Q: The target is a DUF5710 domain-containing protein from Stenotrophomonas: MMAQYFHVPYSDKDKARELGARFDGDTKHWYADTVECIEKMRLHFDPITNPNPITTLIGEDRTFGGNHLHITMVPMSCWMRSVKACLDPSDWKRLSAGLRQRSNHTCELCGAKEDQKRSEYLDVIARWEYSDTGNVQTLKRFVSACQMCVRATNYGYSKLTSSETEVRHHFKATNGCDDDFLDKHIIEAFGLWTQRSANNQKWTMDLSLLSNNGIRLANKGGA

The starting design is a 65-residue minibinder: MDLEEYYEKELLKISIRIDALIRMYWELKDNNKNEEAQKILKEKIEELEKEFNELLEEKKEYRKR

Folding the sequences together gives this model.
């Protein structure tokens, strides 16, 4: 019998375990592998039809931006349209799980290894190309990155959360750079953001990387 | 400081704060704190975006002179 996967909110993990379900660390979904458990789980949770991770994206430029940290800048007109926000949650889970498997659960930027025992999981970062010809924002690749690298790309947030010193140290160590380089990078990143956000500039989002690989785009803009 | 430099510095300050709040918004959303995320969006992010656009327009008008 094939295992049946279920959507189980984190707050209900103890209930799923009580019913006899097991957690699949690769798919990040709970599953039941006996008829009895499947029937019990159906009384509480919605089943998932396809839990398989997406490990390959045909057409992805995995060299885009290299394996360096960049301060991530999404223009004002684009930030509500993150890849995660554009996808059905189950497809985002499949994509993010597959991309973490693809990196062998190792940060592609700093080399830190995922530690599932301590709940230290990689995040998946989108990298975008911005073209002035027609104002197109193109999804070029994903990078699996540890929490410290993600925090290092969120420079403005580090100032708000009083973690700037830690974030700066990690950025410099990972990229092999000094404070002068980092300070120039910060100014350049926010300068580009200002330019791309000016005059209510609209950017056309090109997510063909996802749709050409059969990944559904969810339309949640009206809700 | 001349007026052009003033605009550039003020725009930088606002942009850093907007970026920080956008990251906070998504962190709240990712942790199922949707009401807090909407509060940050409506009370802080949208106001700062308005200020940013107003300051940009002021700079644009100054340059026409």

Where do they meet?

A: At a largely helical, hydrophobic site. The binder's first helix lies across target F190 and W193, the stretch from N154 to L160, and W79 and M80. Its second helix meets target M76, W79, W193, T194 and A198. All structures and outcomes here come from computation, not measurement.

Q: Taking the starting design as the baseline, does L21A+I22H+E49Q disrupt association with the target?

A: Yes, predicted association is weakened, so the baseline stays. On the second helix, binder Q49 still touches target M76 but lacks the glutamate's hydrogen bond to W79. On the first, H22 puts a more polar group against that same tryptophan, while position 21 has no stable target contact before or after. A poorer fit around W79 is plausible, though no single replacement can be blamed.

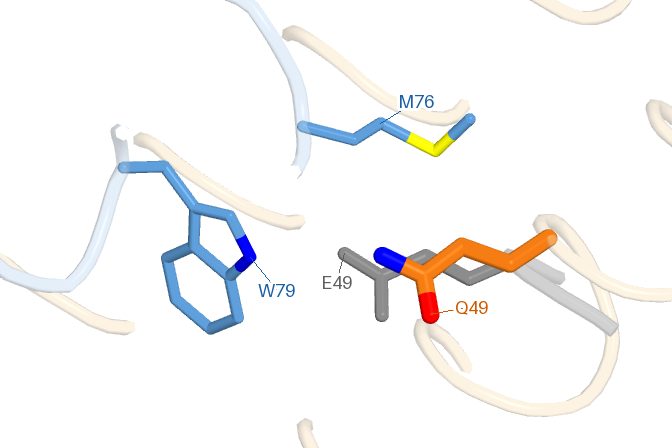
E49Q beside target M76 and W79, with the old side chain gray, the new one orange and target residues blue. In every panel, a dashed line is a polar contact in that particular model; some don't hold up in repeat predictions, and the text doesn't count them.

Q: Does the R23I mutant hold on to the target more tightly?

A: Seemingly not; its predicted grip loosens greatly, and it is dropped. Binder R23, on the first helix, rests against target N154 and Y157. With isoleucine there, the binder cannot be placed reliably, so there are no new contacts to interpret. A short, branched side chain may lack the reach or flat surface this patch needs.

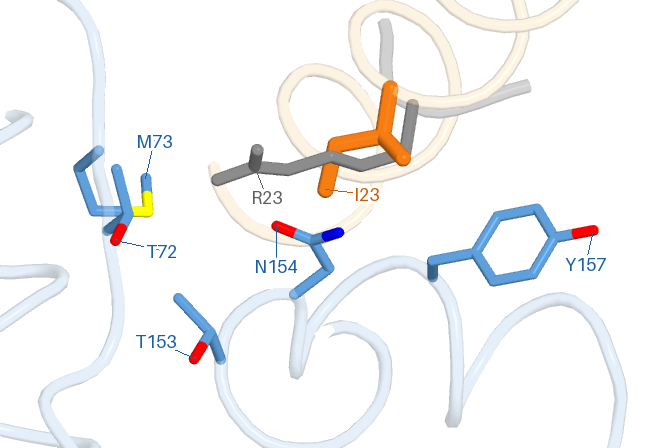
R23I with target T72, M73, T153, N154 and Y157.

Q: Is I22M+M24E likely to gain or lose affinity?

A: It is predicted to lose affinity and is set aside. Binder M22 keeps the isoleucine's contact with target W79, but E24 gives up the methionine's contact with L160. A carboxylate is a poor partner for leucine, which may explain the loss, although both replacements arrive together.

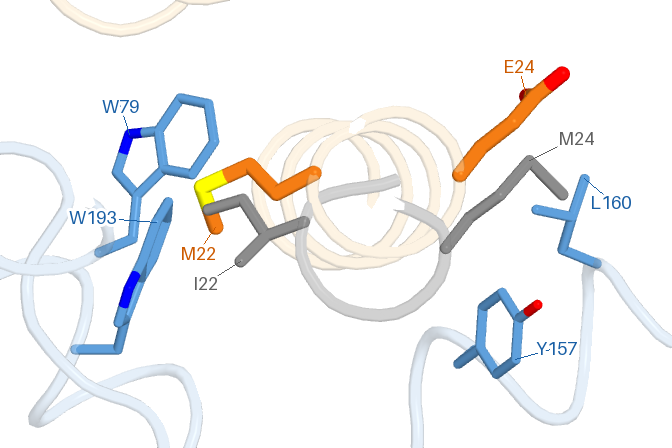
I22M+M24E with target W79, Y157, L160 and W193.

Q: Does I22M+E49N+N53Q lose affinity?

A: No, it gains predicted affinity and becomes the baseline. Binder M22 now reaches target M76 as well as W79. Position 49 stays against M76 and trades its hydrogen bond to W79 for one to N200. Where N53 only grazes the target, the longer Q53 hydrogen-bonds to the backbone of S197 and N199 and lies against A198 and N200. Binder L56 also picks up target T194, while F52 leaves M76. Anchoring the target's loop around N199 may help, but the credit belongs to the set.

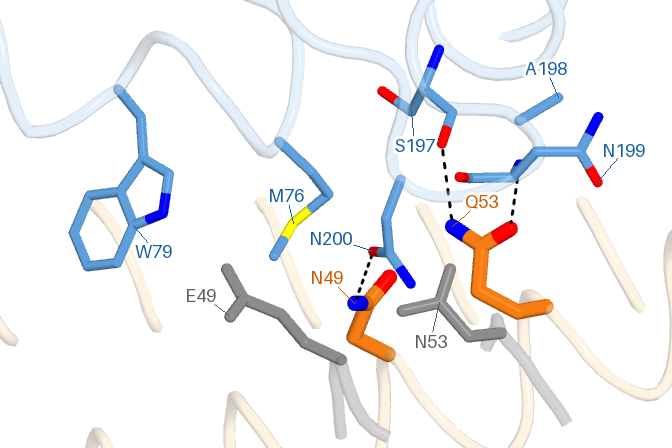
N53Q+E49N with target M76, W79 and S197 through N200.

Q: Is it correct to say that L12V outperforms this new baseline?

A: No, it underperforms badly in the predictions, so L12 stays. Both side chains touch target F190 from the first helix, but in the mutant, binder D19 loses F190 and its hydrogen bond to the G156 backbone, and M22 loses M76. W26 gains target R81. The shorter valine may seat the helix less well.

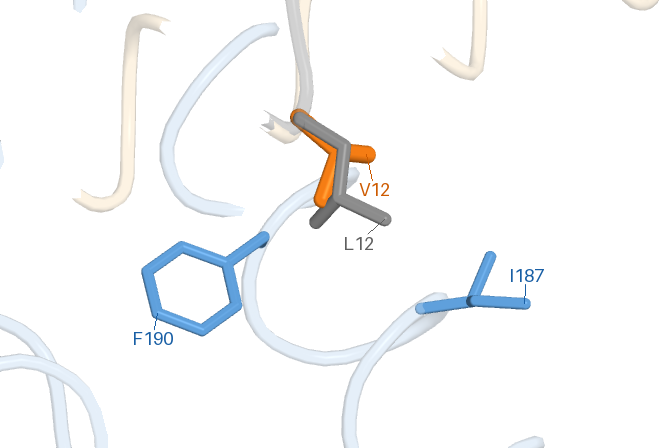
L12V beside target I187 and F190.

Q: Does M24H+I45F disrupt association?

A: Yes, modelled association suffers, and neither replacement is kept. Binder H24 adds target Y157 to its contact with L160, and F45, on the second helix, adds M76 to W79. F52 also regains target M76, but Q53 slips off A198 and N200. The added contacts may not repay that loss at the loop, or histidine may suit the hydrophobic patch less than methionine.

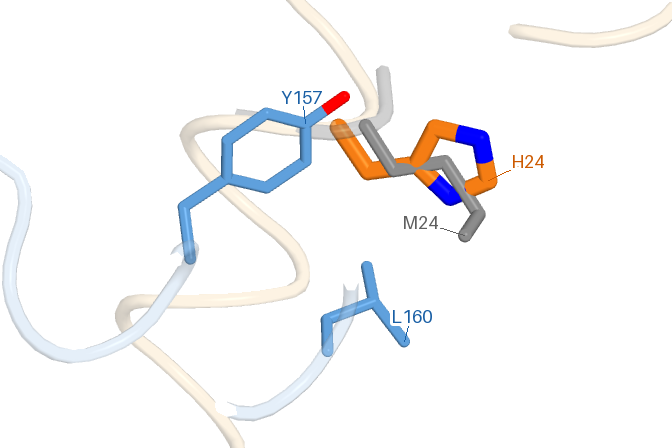
M24H beside target Y157 and L160.

Q: Does I18Y+N49W+K60Y hold on more tightly?

A: Seemingly not; its computed grip loosens, and the baseline stands. Binder Y18 keeps target W193 and adds M76. W49 keeps M76 but loses the hydrogen bond to N200, and Y60 lacks even the lysine's glancing contact with N199. The binder shifts, making some new first-helix contacts while D19 parts from target G156 and F190. Bulky rings at both 18 and 49 may crowd M76.

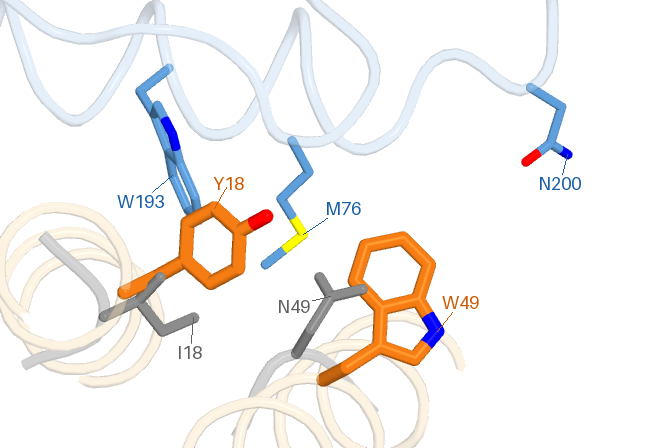
I18Y+N49W with target M76, W193 and N200.

Q: Is N49D likely to gain or lose affinity?

A: It is expected to lose affinity, so N49 stays. Aspartate still touches target M76, but the hydrogen bond to N200 disappears, as do binder M22's contact with M76 and Q53's with N200. New hydrogen bonds from binder E27 to target Y157 and from K60 to N199 do not compensate. Since the side chains are similar in size, the added charge or the missing amide donor is the likely cause.

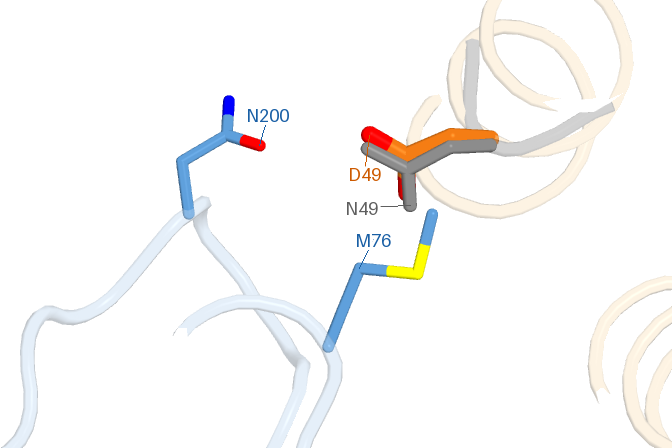
N49D beside target M76 and N200.

Q: Does I18N lose affinity?

A: Yes, much of the predicted affinity is lost, and I18 is retained. Binder I18 sits against target W193, whereas N18 touches M76 instead. The binder moves, with I16 leaving target K159 and F190, and D19 losing its hydrogen bond to G156. A hydrophobic side chain against W193 appears to help position the first helix.

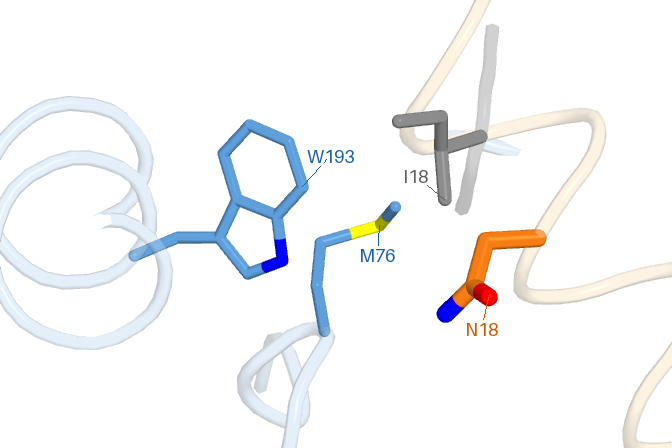
I18N with target M76 and W193.

Q: Would it be correct to say that S15A+Y25F outperforms the baseline?

A: Yes, it is predicted to bind better, and both replacements carry forward. Each removes a hydroxyl from the first helix without changing partners: binder A15 lies against target F190 and W193, and F25 against W79 and M80. Elsewhere, I16 gains target G156 and M24 gains Y157, while D19 loses F190 and Q53 loses A198. Burying less polar surface probably helps, and alanine favors helices, but the separate contributions are unknown.

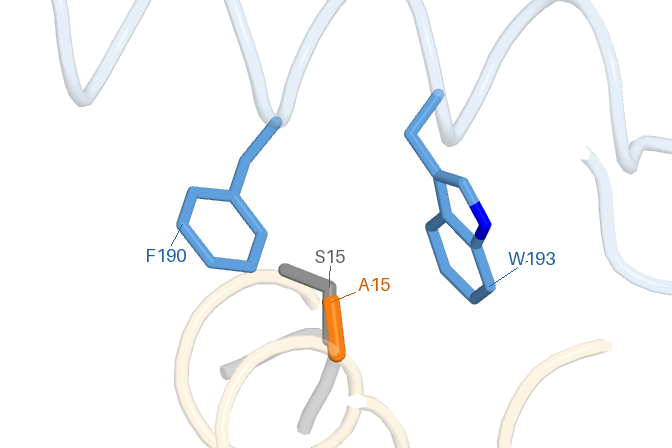
S15A beside target F190 and W193.

Q: Does A20G+Q53Y+E57R disrupt association?

A: Yes, severely, according to the prediction, so the mutant is discarded. Binder A20 rests on target Y157 and L160, which G20 only brushes. Y53 keeps the hydrogen bond to the S197 backbone but loses N199 and N200, and R57 lacks the glutamate's faint contact with N199. Binder L21 gains target L160, but N49 loses its bond to N200, M22 loses M76 and L56 loses T194. The second helix seems to be losing its anchorage on the loop.

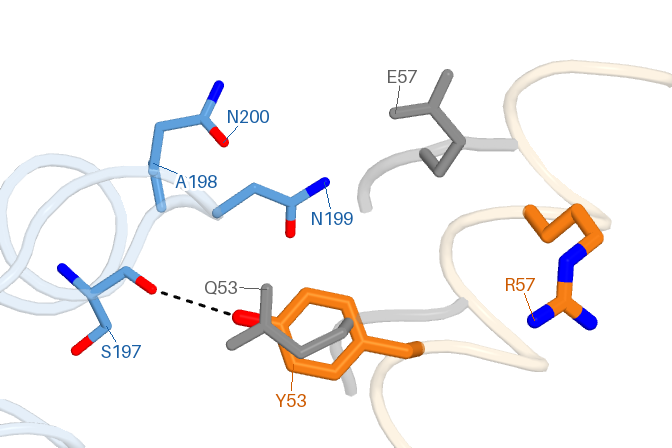
Q53Y+E57R with target S197, A198, N199 and N200.

Q: Does A20G+F52H hold on more tightly?

A: Seemingly yes; its modelled grip tightens, making it the baseline. On the second helix, binder H52 keeps the phenylalanine's contacts with target W193 and T194 and adds a hydrogen bond to T194, whose hydroxyl suits a polar ring. G20 again only skims the target. Binder I16 trades target G156 for Y155, I18 gains M73 and D19 regains F190, while Q53 loses N200 and L56 loses A198. The new hydrogen bond is an attractive explanation, but neither replacement is isolated, and A20G appears in both a gain and a loss.

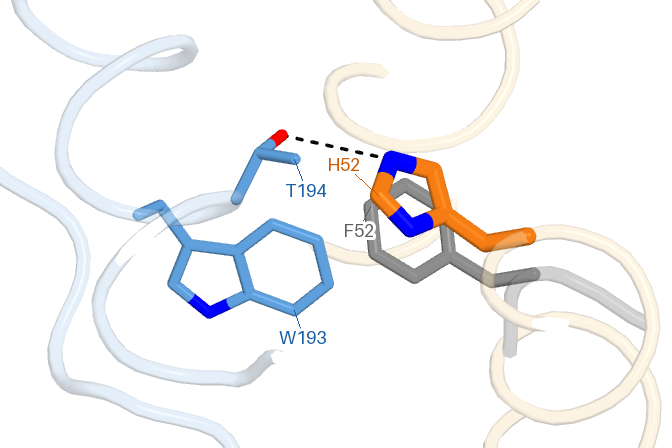
F52H beside target W193 and T194.

Q: Is R23F likely to gain or lose affinity?

A: It is predicted to gain affinity and joins the baseline. Binder F23 keeps the arginine's contacts with target N154 and Y157 and also reaches V150, although I16 loses Y155. Positive charge thus seems unnecessary here. Given the result for isoleucine, hydrophobicity alone seems insufficient too; reach and a flat face, which arginine and phenylalanine share, may be what counts.

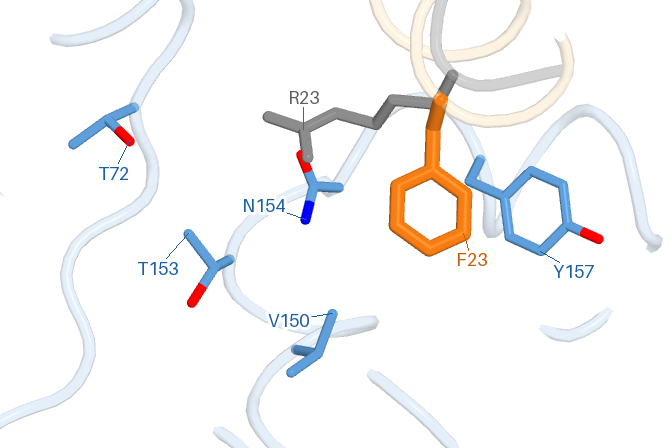
R23F with target V150, N154 and Y157.

Q: Does K50A lose affinity?

A: No, predicted affinity is about preserved, and the baseline is unchanged. Neither lysine nor alanine at this second-helix position makes a lasting contact with the target, which fits the lack of effect.

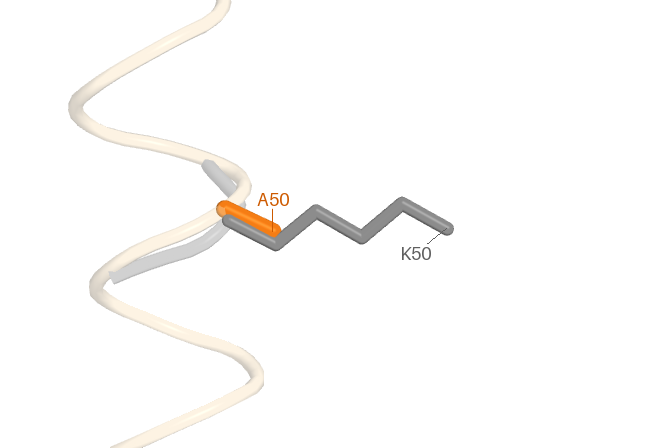
K50A, with no target residue near enough to be drawn.

Q: Is it correct to say that A15W outperforms the baseline?

A: No, its computed binding is far poorer, so A15 stays. Tryptophan spreads beyond target F190 and W193 to M73, I186 and A189. Binder L11 gains F190 and I16 gains G156, but I16 and D19 both lose F190, and H52 loses its hydrogen bond to T194. The large ring probably acts as a wedge where serine or alanine allows a close approach.

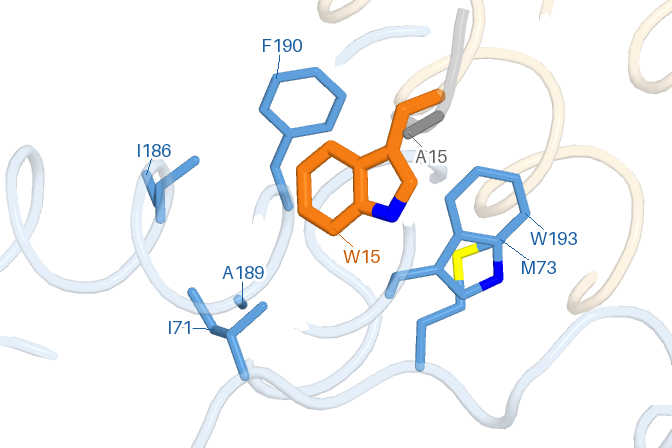
A15W with target M73, I186, A189, F190 and W193.

Q: Which design comes out best overall?

A: The one carrying S15A+A20G+I22M+R23F+Y25F+E49N+F52H+N53Q. It is predicted to bind far better than the start, with a confidently modelled interface.

Its sequence is: MDLEEYYEKELLKIAIRIDGLMFMFWELKDNNKNEEAQKILKEKIEELNKEHQELLEEKKEYRKR

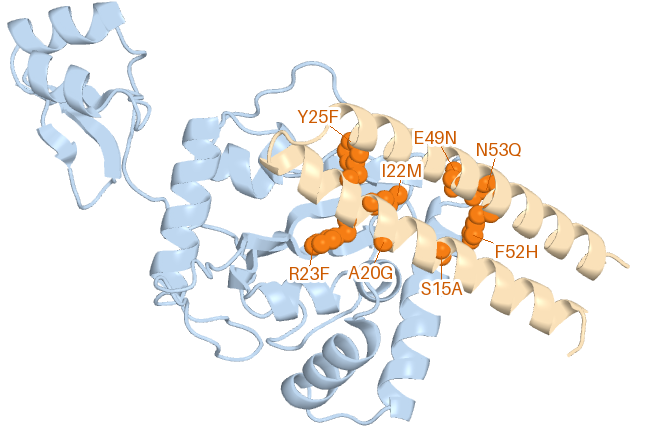
The whole final complex, with the target pale blue, the binder pale orange and side chains that differ from the start as orange spheres.

Q: What does this target want from a binder?

A: The predictions favor a mostly hydrophobic first helix, with L12, I16 and I18 around target F190 and W193 and a small residue at 15. Binder D19 supplies hydrogen bonds to the backbone of target Y155 and G156. Further along, they favor an aromatic ring at 23 against target V150, N154 and Y157, methionine at 24 against L160, and M22, F25 and W26 around W79.

On the second helix, they favor I45 against target M76 and W79, followed by neutral polar side chains: N49 beside M76, H52 bonding to T194 and Q53 bonding to the N199 backbone. Several of these are supported only as parts of combinations.

The clearest things to avoid, by prediction, are short branched replacements at 12 or 23, bulk at 15, a small polar residue at 18 and aspartate at 49. Extra contacts at one position are a poor bargain when they displace the neighbors that seat the helices.